# Design review of an antibody Fv against a dodecin domain-containing protein

This site on a dodecin domain-containing protein from the Patescibacteria group posed a problem of mixed chemistry. A helix, a loop and neighboring strands placed lysines and glutamates close to nonpolar side chains and exposed backbone. A binder had to cover the greasy surface while leaving polar groups with either a partner or access to water.

Target sequence: MTIIKIRELIGVSEKSFEDALKNIVEHETGKGKNVTGAKVISQSVSVEDGKVREYKVNAKLAYLWKEE

Starting Fv: VH: QVQLVQSGAEVKKPGASVKVSCKASGYTFTNYPINWMRQAPGQGLEWMGWIIIVILLTTYADKFQGRVTFTLDTSISTAYMELSRLRSDDTAVYYCARMKKLGDTLVFTLYIWGQGTLVTVSS VL: DVVMTQSPLSLPVTLGQPASISCRSSQSLLDDDGNTYLHWYLQKPGQSPQLLIYLASNRASGVPDRFSGSGSGTDFTLKISRVEAEDVGVYYCMQQIQAPYTFGQGTKLEIK

Computed backbone of the complex, before any changes:
């Protein structure tokens, strides 16, 4: 029986929404979490002086719980 | 059993490229990232980066950015590392590794290593 | 990048005597999940690295209890209570608090 854990995280990037999502996955993977999927919940930006400054992604990450 | 088997030793001239393979068996290949390390003769270990297979995300250590590419052939459960514009100081044993869960924790680390591939760069 | 510094780099030891290896990180390896992301590996001659100690103080499967790890924050120690012939090789600490993963320079343990 496979168990998947879900955590909701917010990623931030000055480059793009795709990079913001990649930042979450890389951060969690770097700490030894085995991320197997992500579901984007929402996207938002911060704007300063008429320019997008930060891209933000709220995502639920799925983690493999059980070793094969 | 879980196993990573790498391609054989290679001799290359400066300026060439090398592509090292890492064939996985005994597990679901796409469920685990593949990490790449190298070790120059008489030197320590150096992490080169990883590929997170399920989402095809590569991360390269800054030192190798622009010269290294990680690729896959999932139909044969094989990862590849290609290093271009070789220099003599790229002479090293190159390792692939898969993470494994640590005890009862949710943490995985570099636990299953390939046997290593010696790449010699000489004029 | 997190810098990992080992000492000593060369460690000649008499069989049956204790050995101690030090590792220092340039930043704390303690995460807010309560884990300390420091691992120890042994690379025996001609072999790939093998995990000895994970998360600072836990022995990996099959590792004899004469190996122990301790420390927290930035200062870590690997101890071998009685050195045996099969312990010869190079010992590395590695941090996993963040990518890029980094290793200490290695400590070469030899029987004198």
């Amino acid at each position: 029986m496979t168990i998947i854990k879900i955590r909701e995280l917010i990623g931030v990037s000055e480059k793009s929404f795709e990079d913001a999502l990649k930042n979450i996955v890389e951060h969690e993977t770097g700490k030894g979490k085995n991320v197997t999927g992500a579901k984007v919940i929402s996207q938002s930006v911060s704007v300063e002086d008429g320019k997008v400054r930060e891209y933000k992604v709220n995502a639920k990450l799925a983690y493999l719980w059980k070793e094969e | 059993q879980v196993q990573l088997v790498q391609s054989g030793a290679e001799v290359k001239k400066p300026g060439a490229s090398v592509k090292v393979s890492c064939k996985a068996s005994g597990y679901t290949f796409t469920n685990y990232p593949i990490n790449w390390m190298r070790q120059a003769p008489g030197q320590g270990l150096e992490w080169m980066g990883w590929i997170i297979i399920v989402i095809l995300l590569t991360t390269y250590a800054d030192k190798f950015q622009g010269r290294v590419t990680f690729t896959l052939d999932t139909s044969i459960s094989t990862a590849y590392m290609e290093l271009s514009r070789l220099r003599s100081d790229d002479t090293a044993v190159y390792y692939c590794a898969r993470m494994k869960k640590l005890g009862d924790t949710l943490v995985f680390t570099l636990y299953i290593w390939g046997q290593g591939t010696l790449v010699t760069v000489s004029s | 990048d997190v810098v990992m510094t080992q000492s000593p780099l060369s460690l000649p030891v008499t069989l049956g005597q204790p050995a101690s290896i030090s590792c220092r990180s340039s930043q704390s390896l303690l995460d807010d999940d309560g884990n300390t992301y420091l691992h120890w590996y042994l690379q025996k001659p001609g072999q790939s690295p093998q995990l000895l100690i994970y998360l600072a103080s836990n022995r990996a499967s099959g590792v004899p209890d004469r190996f122990s790890g301790s420390g927290s924050g930035t200062d870590f120690t690997l101890k071998i209570s009685r050195v045996e012939a099969e312990d010869v090789g190079v010992y590395y600490c590695m941090q996993q608090i963040q990518a890029p993963y980094t290793f200490g320079q290695g400590t070469k343990l030899e029987i004198k």

The structures and binding effects described here, however plausible, were computed rather than measured. Binder residues carry H: for the heavy chain or L: for the light chain, and target residues have no prefix. Numbering runs sequentially along each chain. Each round was compared with the baseline, the best design up to that point.

Round 1. The pair L:Tyr37→Leu/L:Ile97→Tyr, in CDR-L1 and CDR-L3, was computed to be favorable and became the baseline. Both positions lay against Lys31 before and after, and the backbone of L:Tyr97 added a hydrogen bond to it. Nearby, L:Asp31 lost its salt bridge to Lys31, while L:Asp33 gained one to Arg7. Neither mutation could be credited alone.

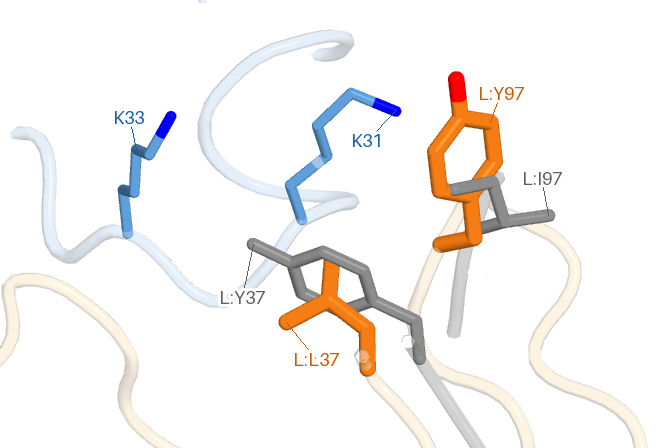
L:Tyr37→Leu/L:Ile97→Tyr beside Lys31 and Lys33, with old side chains in gray, new ones in orange and target residues in blue. These views use one predicted model apiece and draw its polar contacts as dashes; some don't hold up in repeat predictions, and the text doesn't count them.

Round 2. With H:Ile55→Phe in CDR-H2, predicted affinity increased, and the mutation was kept. Isoleucine had only grazed Val25 and Thr36, whereas phenylalanine settled against Val25, Val35, Thr36 and Gly37. The larger ring probably covered a mostly nonpolar patch between helix and strand that isoleucine could scarcely reach.

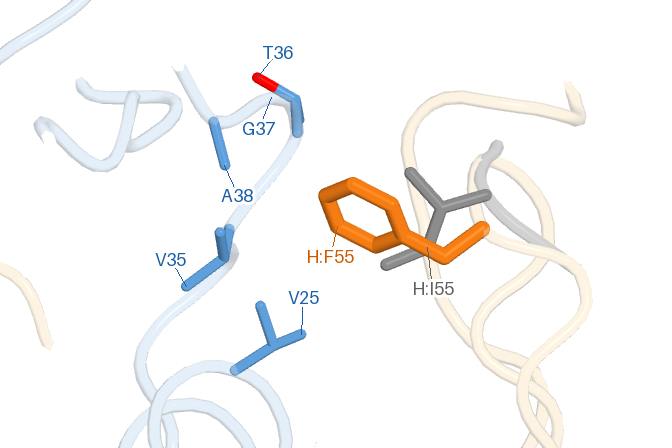
H:Ile55→Phe with Val25, Val35, Thr36, Gly37 and Ala38.

Round 3. H:Thr59→Pro in CDR-H2 was expected to reduce affinity and was dropped. Threonine had hydrogen-bonded to Glu26 on the helix, while proline merely rested against it. Proline has neither a hydroxyl nor a backbone NH to offer a carboxylate, so the lost bond was the likely cost.

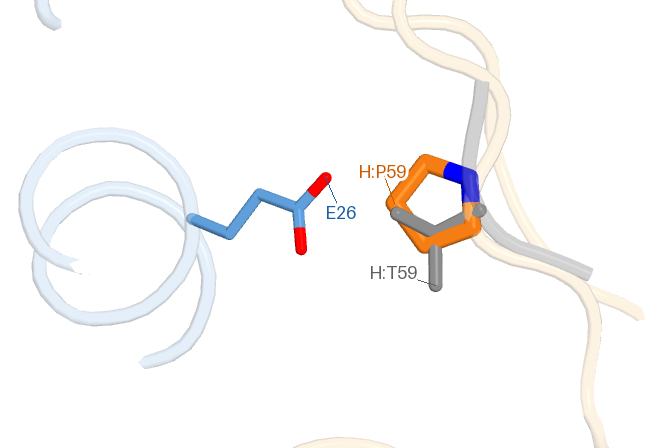
H:Thr59→Pro beside Glu26.

Round 4. Predicted affinity decreased with H:Lys100→Val/L:Gln98→Tyr, in CDR-H3 and CDR-L3, and the baseline stood. Valine gave up the lysine's faint contact with Glu67, and tyrosine exchanged a marginal contact with Gly30 for one with Lys31. Elsewhere, H:Leu106 left Tyr63 and H:Phe108 left Leu64, although CDR-H2 gained packing on the helix. These mixed shifts pointed to no clear cause.

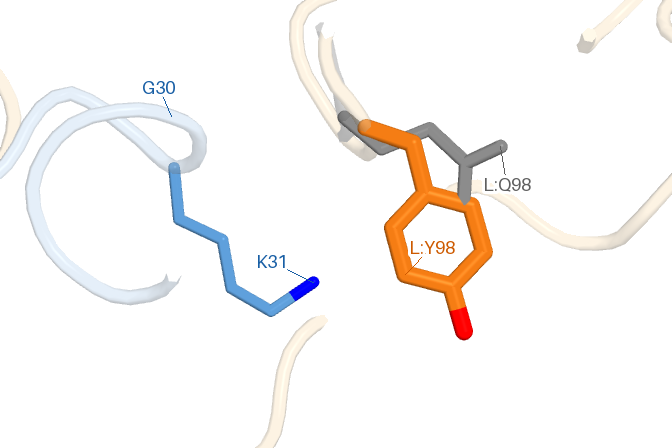
L:Gln98→Tyr near Gly30 and Lys31.

Round 5. H:Arg98→Ser/L:Gln96→Thr, also in CDR-H3 and CDR-L3, was computed to be strongly unfavorable and was discarded. The arginine had formed a salt bridge with Glu67, and the glutamine had lain against Lys31. Shorter side chains may have forfeited both contacts, but the variant could not be placed reliably on the target, so the cause and each mutation's share remained uncertain.

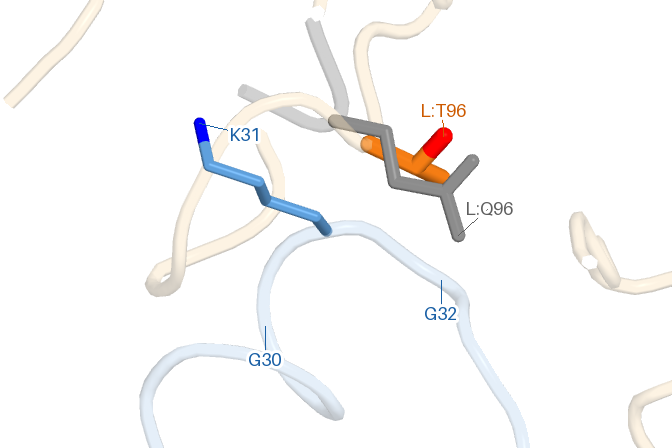
L:Gln96→Thr with Gly30, Lys31 and Gly32.

Round 6. H:Leu106→Tyr in CDR-H3 left predicted affinity about the same and was not adopted. Leucine had touched Lys5, Lys33, Tyr63 and Trp65, of which tyrosine retained only Lys33 and Trp65. Gains elsewhere, including a hydrogen bond from H:Tyr32 to the Glu68 backbone, may have offset the narrower footprint.

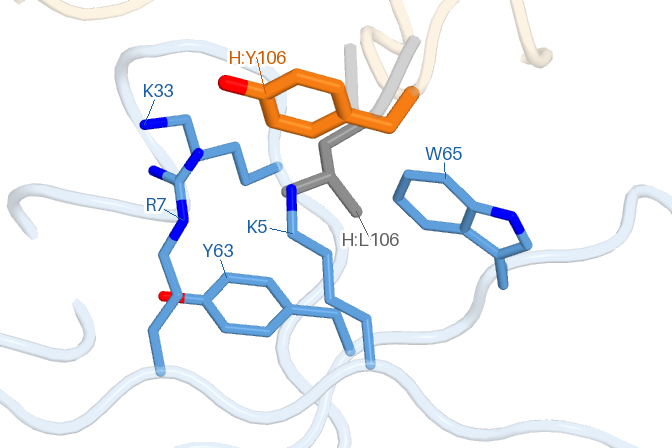
H:Leu106→Tyr among Lys5, Arg7, Lys33, Tyr63 and Trp65.

Round 7. The CDR-H2 mutation H:Thr58→Ser was computed to be roughly neutral, so threonine stayed. Both residues only brushed Glu26, suggesting that the methyl group did little at this edge of the interface.

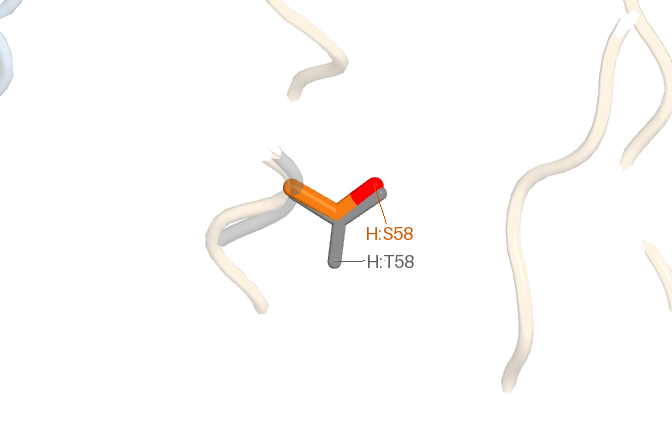
H:Thr58→Ser, with no target residue close enough to be drawn.

Round 8. For H:Phe55→Tyr, predicted affinity decreased sharply, and phenylalanine was retained. Tyrosine covered the same residues and added a hydrogen bond to the Gly37 backbone, but neighboring H:Val54 lost contact with Thr36. The new bond probably failed to repay the cost of stripping water from the hydroxyl and fitting it into a snug patch.

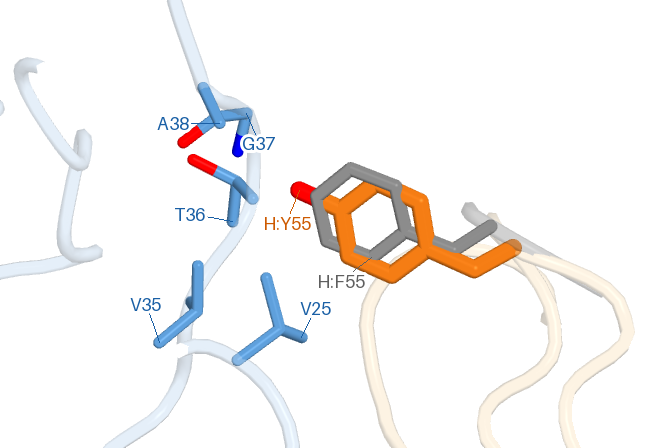
H:Phe55→Tyr with Val25, Val35, Thr36, Gly37 and Ala38.

Round 9. L:Tyr97→Phe made no appreciable difference to predicted affinity, and the baseline was unchanged. The backbone hydrogen bond to Lys31 survived, although packing against that lysine disappeared. Neither this packing nor the hydroxyl appeared to contribute much.

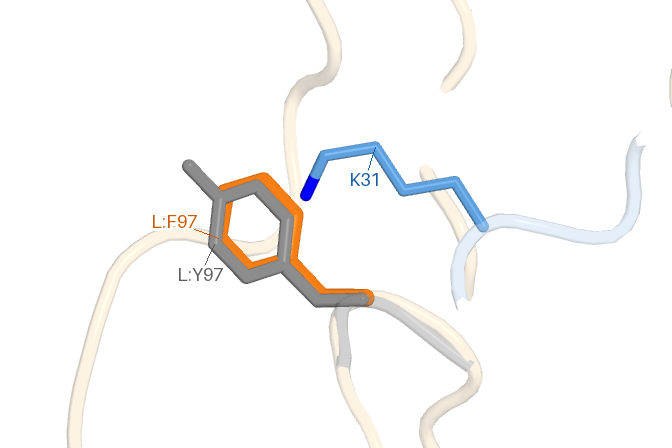
L:Tyr97→Phe beside Lys31.

Round 10. In CDR-H1, H:Asn31→Ala was expected to leave affinity essentially unchanged and was not carried forward. Both residues hydrogen-bonded to Asn34 through their own backbone, which plausibly explained why the side-chain amide was dispensable.

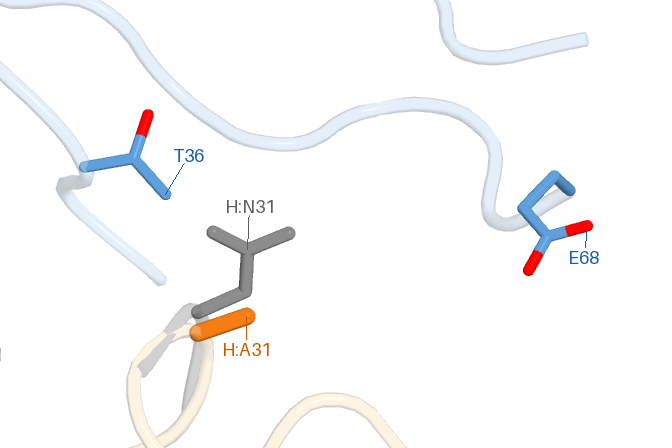
H:Asn31→Ala with Thr36 and Glu68.

Round 11. H:Phe55→Tyr/H:Leu57→Ile, both in CDR-H2, was expected to reduce affinity greatly and was rejected. Tyrosine again bonded to the Gly37 backbone, and this time both it and H:Val54 lost Thr36. Isoleucine kept the leucine's contact with Lys22 and added Glu26. Given round 8, tyrosine was the likelier cause, and isoleucine did not rescue it.

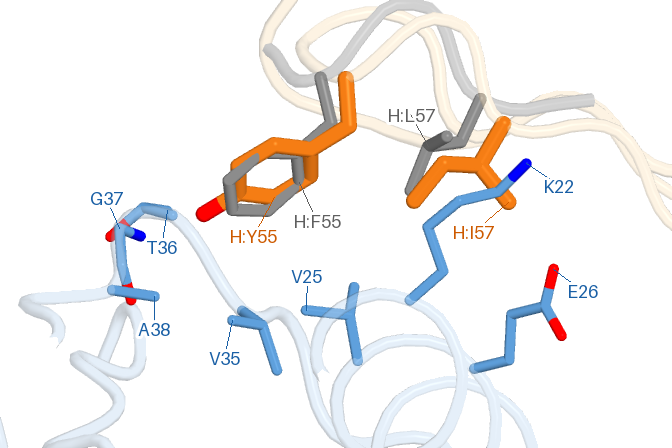
H:Phe55→Tyr/H:Leu57→Ile with Lys22, Val25, Glu26 and Val35 through Ala38.

Round 12. H:Phe108→Asp in CDR-H3 was computed to be strongly favorable and entered the baseline. Aspartate preserved the backbone-to-backbone hydrogen bond with Gly32 but gave up the ring's contacts with Asn34, Leu64 and Glu67. New packing appeared between H:Asn31 and Leu64, H:Met99 and Gly32, and H:Val107 and Lys33, while H:Arg98 and H:Lys101 lost contacts with Glu67. A small acidic residue may have let the loops settle near the lysines flanking Gly32. It formed no salt bridge, however, and the contacts did not explain so large a gain.

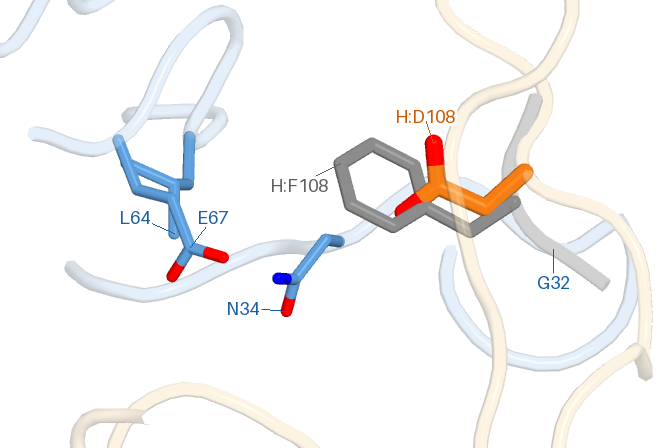
H:Phe108→Asp with Gly32, Asn34, Leu64 and Glu67.

Round 13. Together, H:Asn31→Asp/L:Tyr97→Ile were expected to enhance affinity, and both were kept. Their direct contacts did not change: H:Asp31 still bonded through its backbone to Asn34 and touched Leu64, and the restored L:Ile97 kept the backbone bond to Lys31. Elsewhere, H:Arg98 gained a salt bridge to Glu68 and the H:Thr105 backbone bonded to Trp65, while other packing on Trp65 and a bond from H:Tyr32 to Glu67 were lost. The benefit may have been indirect and could not be assigned to either mutation.

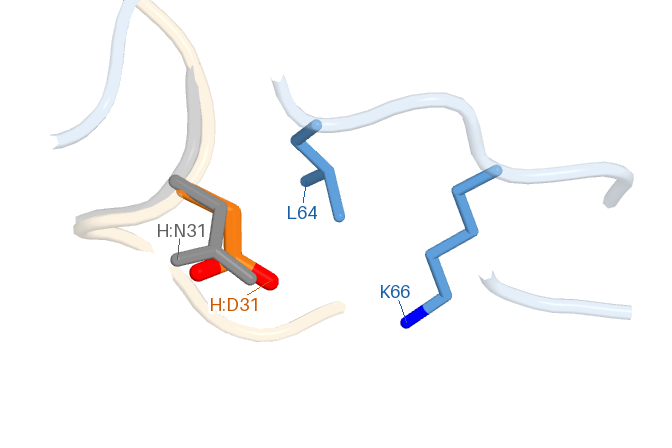
H:Asn31→Asp near Leu64 and Lys66.

Round 14. L:Leu37→Phe was computed to be unfavorable, so leucine remained. Either side chain lay against Lys31, but with phenylalanine H:Leu106 lost Lys5, Arg7 and Lys33, despite gains elsewhere in CDR-H3. An aromatic ring here may have crowded that loop, a reading consistent with the removal of tyrosine in round 1.

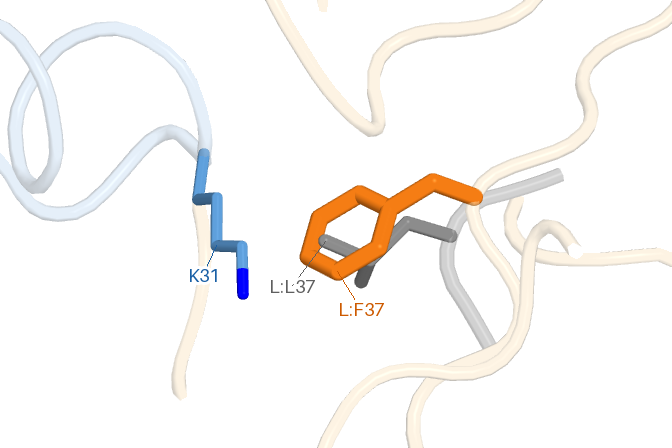
L:Leu37→Phe beside Lys31.

Round 15. With H:Tyr32→Ser in CDR-H1, predicted affinity decreased steeply, and the baseline held. The ring had rested on Asn34 and Leu64, whereas serine hardly reached Asn34. H:Leu106 also lost much of its packing, and H:Asp31 gained a salt bridge to Lys66 but sat near the like-charged Glu68. The ring probably both covered the target surface and supported the surrounding loops.

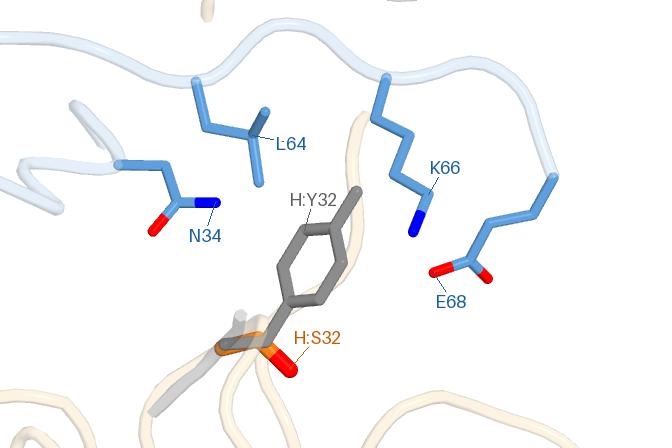
H:Tyr32→Ser with Asn34, Leu64, Lys66 and Glu68.

The best design overall came from round 13. It differed from the start by H:Asn31→Asp/H:Ile55→Phe/H:Phe108→Asp/L:Tyr37→Leu. Its predicted affinity was far higher than that of the starting Fv, and its interface was modelled with confidence.

Final Fv: VH: QVQLVQSGAEVKKPGASVKVSCKASGYTFTDYPINWMRQAPGQGLEWMGWIIIVFLLTTYADKFQGRVTFTLDTSISTAYMELSRLRSDDTAVYYCARMKKLGDTLVDTLYIWGQGTLVTVSS VL: DVVMTQSPLSLPVTLGQPASISCRSSQSLLDDDGNTLLHWYLQKPGQSPQLLIYLASNRASGVPDRFSGSGSGTDFTLKISRVEAEDVGVYYCMQQIQAPYTFGQGTKLEIK

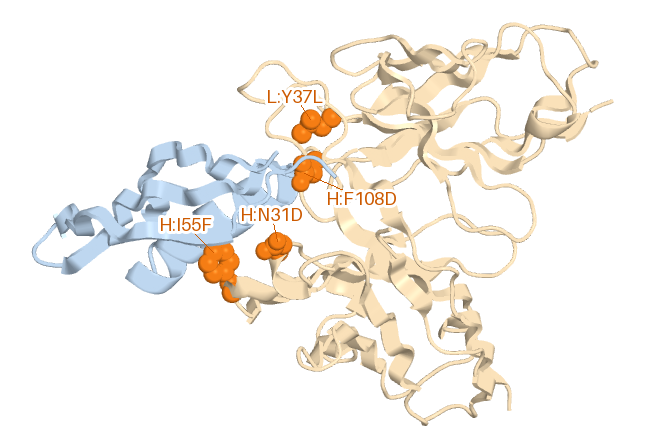
The final complex, with the target in pale blue, the binder in pale orange and side chains that differ from the start as orange spheres.

The predictions favored a plain aromatic ring, H:Phe55, on the patch formed by Val25, Val35, Thr36 and Gly37, and the small, acidic H:Asp108 beside Gly32. They also favored the ring of H:Tyr32 over Asn34 and Leu64, a hydrogen-bond donor such as H:Thr59 for Glu26, and the aliphatic L:Leu37 against Lys31. Complementary charges surrounded these contacts in the final model, although their individual worth was untested: H:Arg98 and H:Lys101 paired with the target's terminal glutamates, and CDR-L1 aspartates with Arg7 and Lys33. Positions H:31 and L:97, which bonded through their backbones, tolerated different side chains, as did H:58 and H:106 for the mutations tried.

The predictions argued against tyrosine at H:55, proline at H:59, an aromatic ring at L:37 and serine at H:32, as well as the paired replacements tried at H:98 with L:96 and at H:100 with L:98. Matching each side chain's size and polarity to its patch appeared to matter more than adding another hydrogen bond or contact.